The target is a helix-turn-helix transcriptional regulator from Bacillota, or possibly one domain of it. The site is a largely helical surface where acidic side chains lie beside hydrophobic ones, and the binder is a nanobody. The structures and binding effects described here are model predictions, and experiments might show otherwise.

Target sequence: MLHSCFPERLKSLRQEKNMLQQDLAEHLKVSKSTISGWEVGRNQPNYDTLIELSIFFGVSVDYLIGRRNY

Starting nanobody: EVQLVESGGGLVQAGGSLRLSCAASGRTSSLIAMGWFRQAPGKERTFVARITLTLGITYYADSVKGRFTISRDNAKNTVYLQMNSLKPEDTAIYYCAAIDLLDPRIEYDYWGQGTQVTVSS

In silico complex, binder last:
Amino acid sequence: MLHSCFPERLKSLRQEKNMLQQDLAEHLKVSKSTISGWEVGRNQPNYDTLIELSIFFGVSVDYLIGRRNY
Amino acid sequence: EVQLVESGGGLVQAGGSLRLSCAASGRTSSLIAMGWFRQAPGKERTFVARITLTLGITYYADSVKGRFTISRDNAKNTVYLQMNSLKPEDTAIYYCAAIDLLDPRIEYDYWGQGTQVTVSS
């Protein structure tokens, strides 16, 4: 069974920008624990937040959820 | 399909303020961000500021942080750039740009014609 790529892709994108989880949390106006939960697959962002992440990192929503490589 | 029209440019003395507006019209329902770029004579176009149309999160170039504020009027499909403490280095053509969710590349798909801002010393 395949699982969502989102946790791993989010962590990689954050680390490519040399950002701490706290730094990303401040940008999105969420808690650090929210970012941590997303990155370990405990929680999922809502649709508006997925769009915010795609804009912030310059990648498609499809990339974030594993449908595309871009 | 989407048209962006900037206004509010002009001549202002150093230390002064201007407020730019960008109105979006046409098929605007899939726009997810709007922002401002600027181009000084002989230089490349550079990012100034962006606001997302989903959660209203703002982003600024380091050179304008603390001096410029981007905002939006949710009802009018319009964004504003309040420019305070203007410097001669801010002299440029300012372009409005928008990102369309329908383009999976997350690029600025639409551009306005530009409005000139000139800051005299």

Residues are numbered sequentially along each chain, without an antibody scheme. At the start, the binder's CDR2 surrounds target Glu52, hydrogen-bonding to it through Thr52, Thr54 and the backbone of Leu55, while Ile57 and Tyr59 rest against target Leu28 and Phe56, respectively. CDR1 brings Ile32 to target Ile51 and Ile55. From CDR3, Leu101 meets target Ile51, and Ile106 meets target Ser54 and Val59. Each candidate is the running best with one mutation in the binder.

When Arg50 to Gln is introduced into the starting design, predicted binding holds steady. The CDR2 arginine lies against target Ile55, which glutamine only grazes. Binder Tyr59 gains a hydrogen bond and packing with target His27, while binder Ile106 leaves target Ser54. These shifts may cancel, and the starting design is kept.

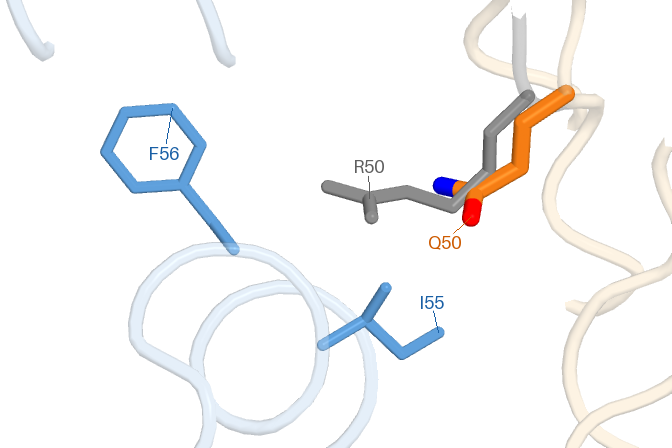
Arg50 to Gln near target Ile55 and Phe56, with the old side chain gray, the new one orange and target residues blue. The close-ups each come from a single predicted structure, whose polar contacts are dashed; only those that persist from model to model count as bonds in the text.

For the binder carrying Leu55 to Ala, predicted association is strongly disfavored relative to the running best. Leucine covers target Asp48 and Glu52, and the alanine candidate cannot be placed with confidence. Alanine has the same backbone to offer for hydrogen bonding, so the missing side-chain bulk is the probable cause.

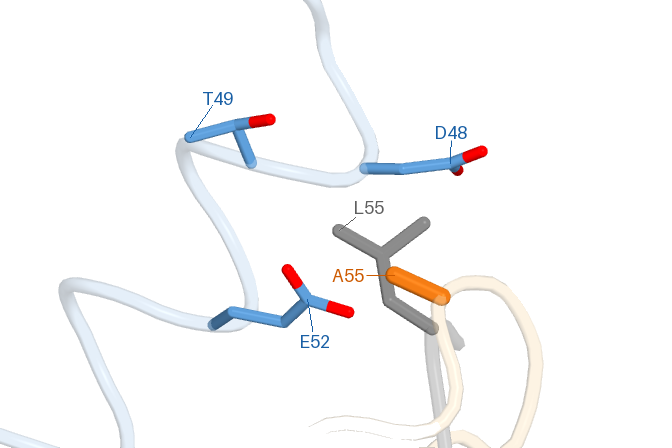
Leu55 to Ala near target Asp48, Thr49 and Glu52.

Thr54 to Tyr is likely a large setback. The threonine fits against target Asp48 and Ile51 and hydrogen-bonds to target Glu52, whereas tyrosine yields no reliable complex. Its hydroxyl sits at the far end of a bulky ring, plausibly too distant to stand in for threonine's.

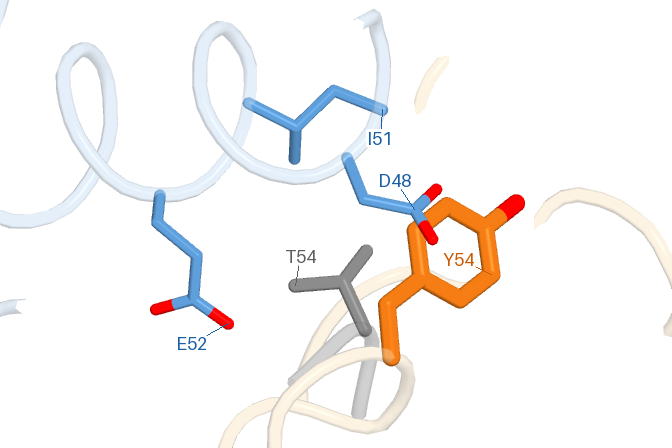
Thr54 to Tyr near target Asp48, Ile51 and Glu52.

If the binder is given Thr52 to Glu, it will likely bind the target much worse. Threonine hydrogen-bonds to target Glu52 and touches target Ile55. The candidate's position is uncertain, but replacing a hydrogen-bond donor with a carboxylate beside the target's own carboxylate suggests charge repulsion.

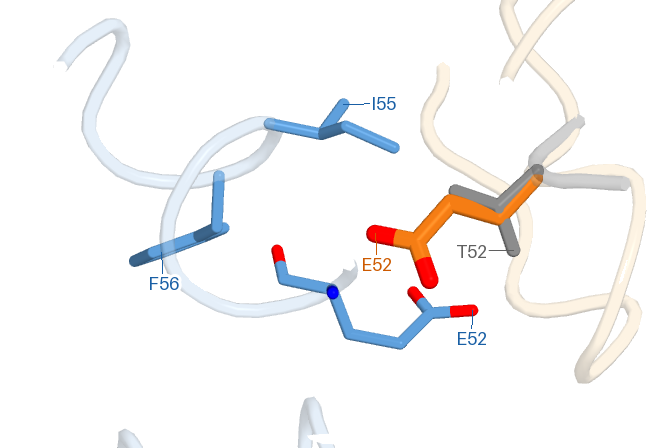
Thr52 to Glu, overlaid on the earlier design's pose, near target Glu52, Ile55 and Phe56.

Following Ala33 to Phe, the binder is expected to hold the target far less tightly. This CDR1 alanine just reaches target Ile55, which might seem to invite a larger hydrophobic group. Yet no dependable arrangement emerges with phenylalanine, perhaps because the ring needs more room than the position offers.

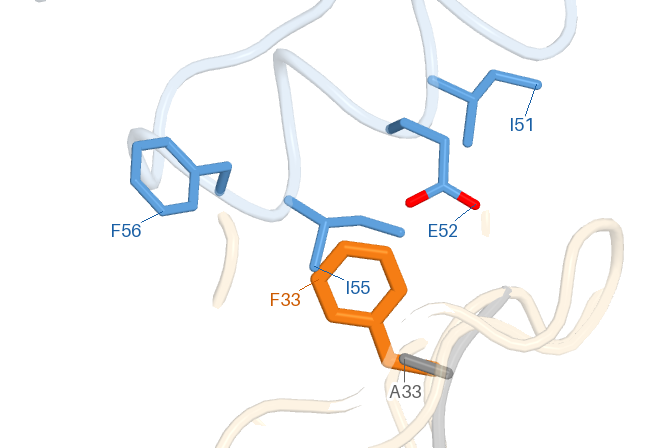
Ala33 to Phe, overlaid on the earlier design's pose, near target Ile51, Glu52, Ile55 and Phe56.

When Leu55 to Phe is introduced, predicted binding declines. Leucine's fit against target Asp48 and Glu52 gives way to an uncertain placement. Both side chains are hydrophobic, so shape seems to matter: a flat, rigid ring may settle here less easily than a branched chain.

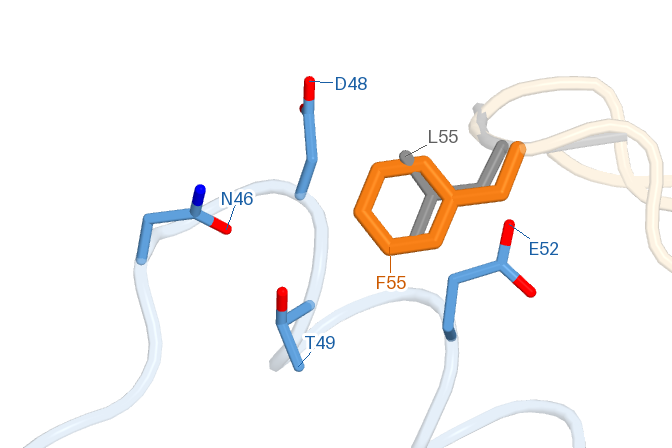
Leu55 to Phe near target Asn46, Asp48, Thr49 and Glu52.

With Arg50 to Tyr, predicted association is favored over the running best. Tyrosine retains the contact with target Ile55, and binder Tyr59 now leans on target His27, although binder Thr54 draws away from target Asp48. A broad, uncharged ring may cover the isoleucine better than a flexible, charged chain. This candidate becomes the running best.

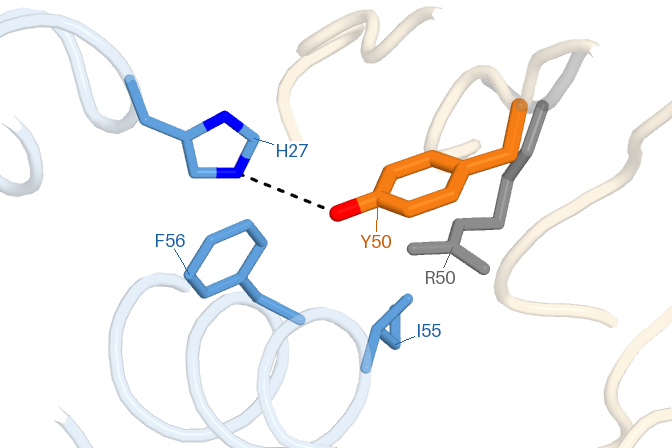
Arg50 to Tyr near target His27, Ile55 and Phe56.

Leu55 to His is likely a setback. Histidine preserves leucine's contacts with target Asp48 and Glu52 and adds a hydrogen bond to the aspartate. Binder Ile99 and Ile106 also reach target Ile55, while binder Thr54 loses target Ile51. The contacts do not explain the decline, though burying a polar ring can cost more than a hydrogen bond repays.

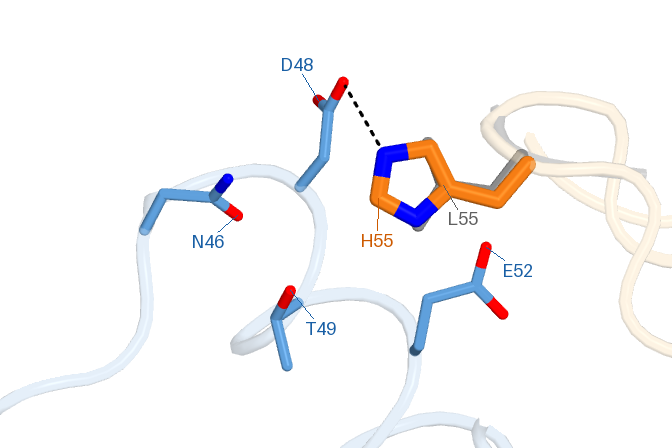
Leu55 to His near target Asn46, Asp48, Thr49 and Glu52.

Given Leu55 to Ile, the binder will likely bind the target worse. Isoleucine still touches target Glu52 but loses the backbone hydrogen bond to it, along with the contact with target Asp48. Binder Ile57 picks up target Lys29, evidently too little compensation. Branching next to the backbone may suit this arrangement of the loop poorly.

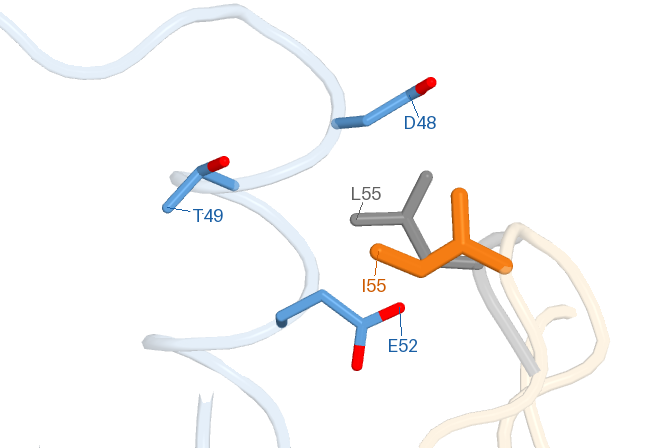
Leu55 to Ile near target Asp48, Thr49 and Glu52.

Following Tyr50 to Phe, the binder is predicted to bind less tightly. The ring remains against target Ile55, but binder Ala33 loses its packing there. Binder Thr54 regains target Asp48, and binder Tyr59 hydrogen-bonds to target His27. Since only a hydroxyl is removed, that group appears to contribute, although these contacts do not show how.

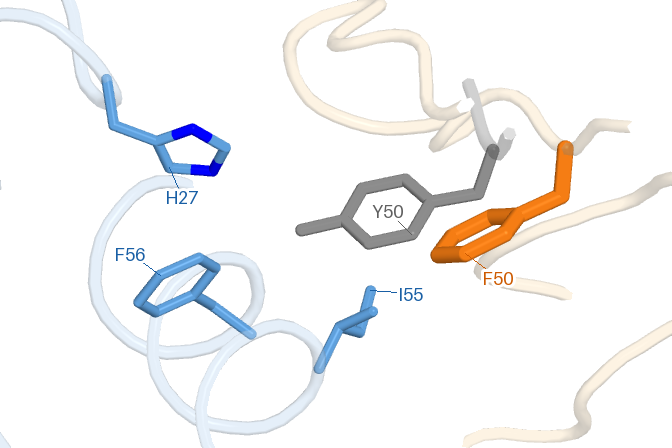
Tyr50 to Phe near target His27, Ile55 and Phe56.

When Ile32 to Arg is introduced, computed binding weakens. Isoleucine spans target Ile51 and Ile55, whereas arginine keeps only the former, and binder Thr54 also slips off target Ile51. A charged side chain is probably a poor partner for this pair of nonpolar residues.

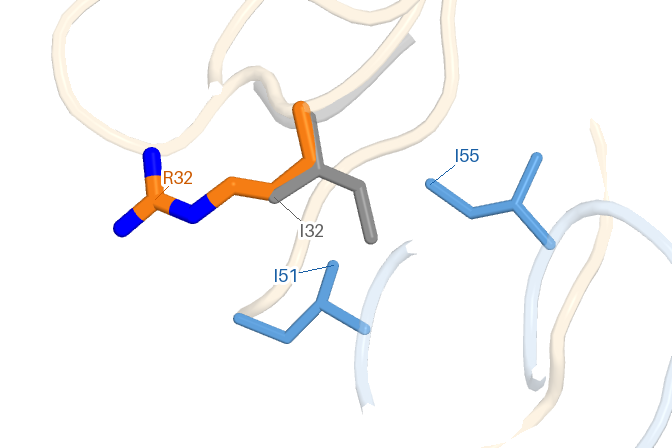
Ile32 to Arg near target Ile51 and Ile55.

For the binder carrying Tyr50 to Glu, association is predicted to be heavily disfavored. The ring that covers target Ile55 is gone, and no trustworthy complex results. Glutamate offers less nonpolar surface and brings negative charge toward a site that already holds target Glu52, either of which could account for the loss.

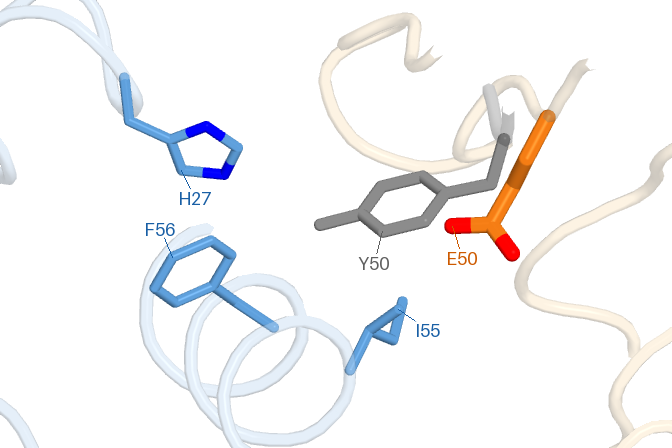
Tyr50 to Glu near target His27, Ile55 and Phe56.

Tyr59 to Ile is likely a step backward. Both side chains lie against target His27 and Phe56, so the identity of the partners does not explain the difference. Tyrosine may simply meet these two rings more fully than an aliphatic group can.

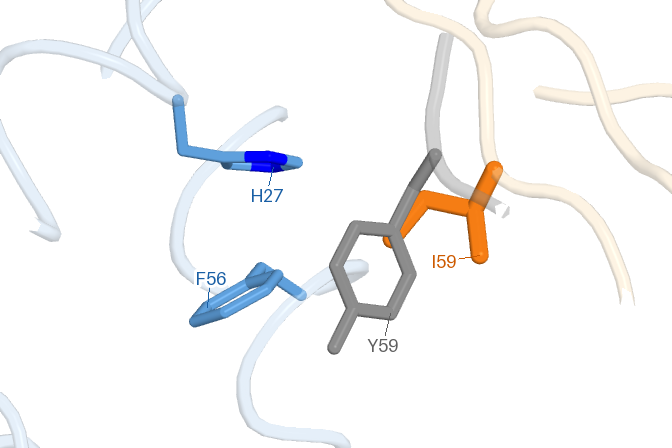
Tyr59 to Ile near target His27 and Phe56.

If the binder is given Thr52 to Asn, it will likely bind the target much better. Asparagine keeps the hydrogen bond to target Glu52 while giving up threonine's packing against that residue and target Ile55. Binder Tyr50 now lies against the glutamate and hydrogen-bonds to it, and binder Ile99 reaches target Ile55. In exchange, binder Ile32 and Thr54 release target Ile51, and Thr54 loses its bond to the glutamate. The gain seems to come from this rearrangement around a neutral amide donor, and the candidate becomes the running best.

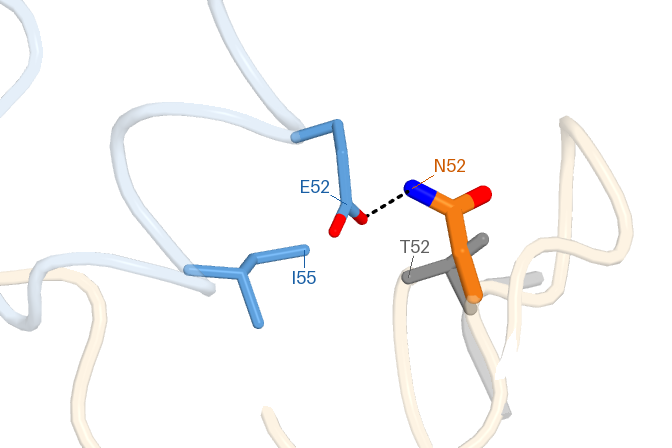
Thr52 to Asn near target Glu52 and Ile55.

Following Thr58 to Val, the binder is expected to bind about as tightly as the running best. Either side chain merely brushes target His27, so exchanging a hydroxyl for a methyl probably has little to act on. Threonine stays.

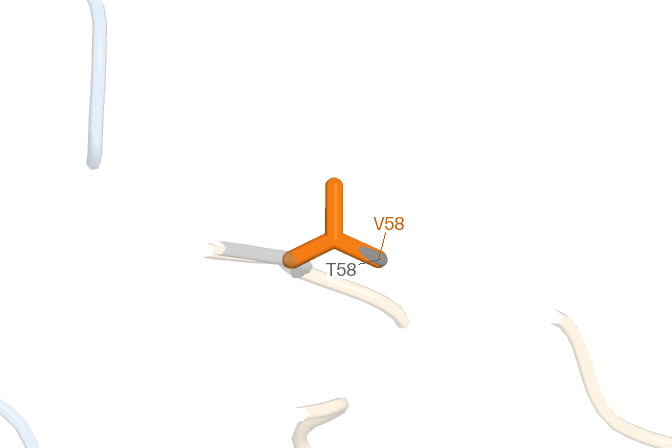
Thr58 to Val, with no target residue close enough to be drawn.

When Leu55 to Ile is introduced alongside Asn52, predicted binding is essentially unchanged. Leucine now lies against target Asp48 alone, and isoleucine reaches both that residue and target Glu52. The backbone hydrogen bond that this mutation previously removed is already absent, which may be why it now costs nothing. Leucine is retained.

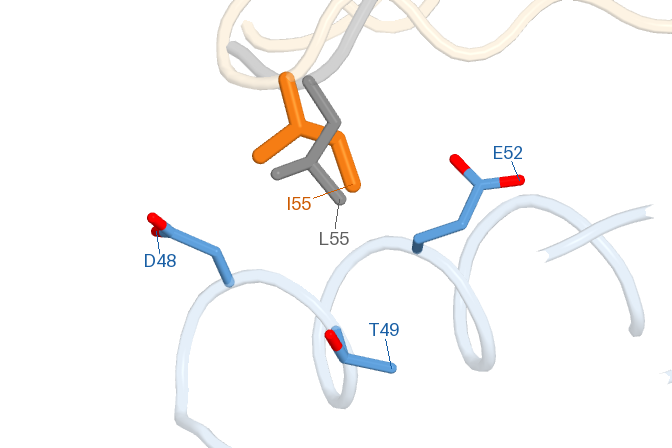
Leu55 to Ile in the Asn52 binder, near target Asp48, Thr49 and Glu52.

With Leu55 to Phe in this same setting, predicted association is sharply disfavored. Leucine's contact with target Asp48 is again replaced by an unreliable placement. The rearranged interface seems to accept either branched aliphatic side chain while remaining ill suited to the ring.

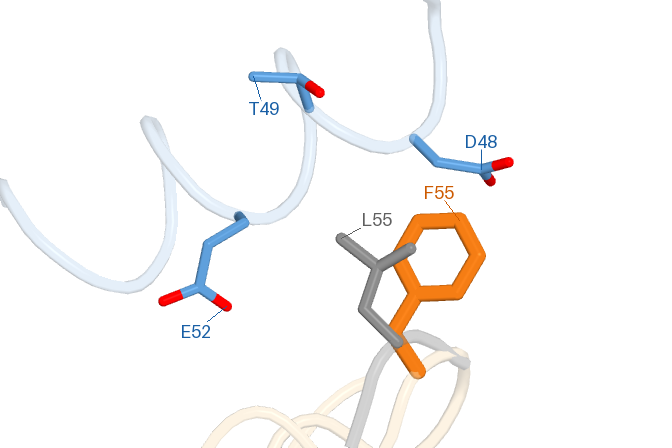
Leu55 to Phe in the Asn52 binder, near target Asp48, Thr49 and Glu52.

Tyr50 to Arg, which restores the original residue, is likely a setback. In the running best, tyrosine hydrogen-bonds to target His27 and Glu52 and lies against target Glu52 and Ile55. Arginine keeps only the isoleucine contact, and binder Ala33 loses its hold there. Despite its positive charge, arginine makes no salt bridge with the glutamate.

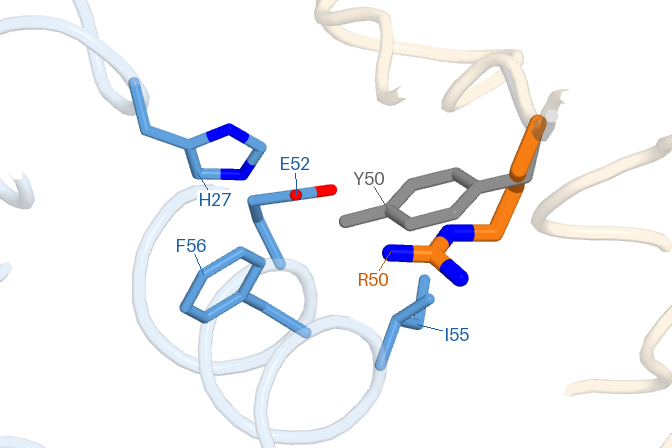
Tyr50 to Arg near target His27, Glu52, Ile55 and Phe56.

Given Tyr50 to His, the binder will likely bind the target far worse. Tyrosine's links to target His27, Glu52 and Ile55 give way to a complex too uncertain to interpret. Histidine is also aromatic and can hydrogen-bond, but its smaller, more polar ring may be unable to cover the isoleucine while reaching the polar partners.

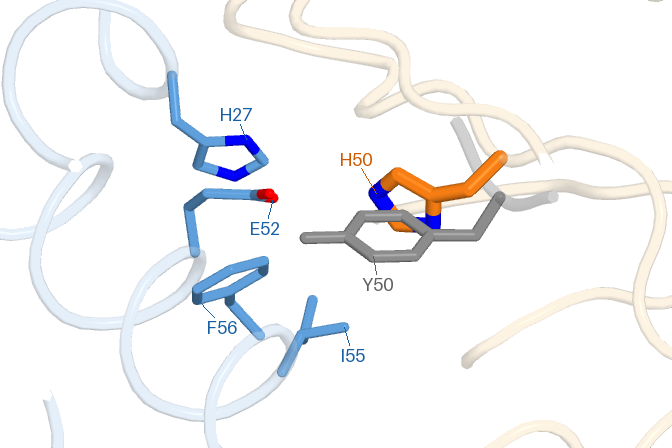
Tyr50 to His near target His27, Glu52, Ile55 and Phe56.

The best design overall carries Arg50 to Tyr and Thr52 to Asn. It is predicted to bind far better than the starting nanobody, with moderate confidence in the modelled interface.

Final nanobody: EVQLVESGGGLVQAGGSLRLSCAASGRTSSLIAMGWFRQAPGKERTFVAYINLTLGITYYADSVKGRFTISRDNAKNTVYLQMNSLKPEDTAIYYCAAIDLLDPRIEYDYWGQGTQVTVSS

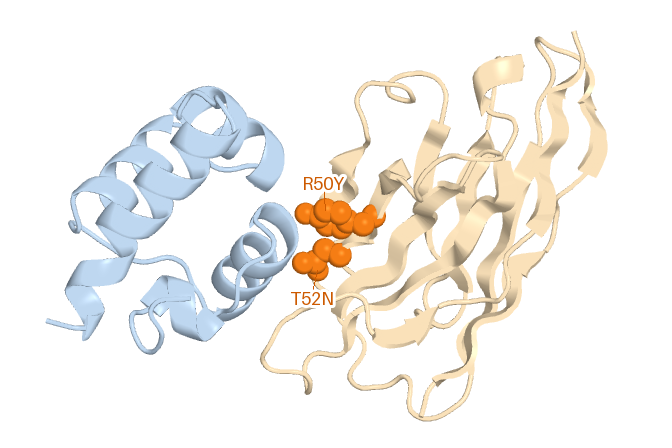
The final complex, with the target pale blue, the binder pale orange and the side chains that differ from the start as orange spheres.

The predictions favor a binder that gives target Glu52 neutral hydrogen-bond donors and surrounds target Ile55 with nonpolar surface. Asn52 does the first, binder Ile32, Ala33, Ile99 and Ile106 do the second, and Tyr50 does both while also bonding to target His27. Around this center, the binder does best with a medium-sized aliphatic residue at position 55 against target Asp48, leucine being the safer choice, and with tyrosine at 59 against target His27 and Phe56. Binder Ile57 adds contact with target His27, Leu28 and Glu52, while position 58 accepts threonine or valine.

The changes to avoid in the binder, by these predictions, are glutamate at 50 or 52, arginine at 32, large rings at 33 or 54, and alanine or a ring at 55. At position 50, even close relatives of tyrosine fall short. Throughout, the computed preference appears to follow the size, shape and placement of a side chain, and an added hydrogen bond does not by itself ensure a gain.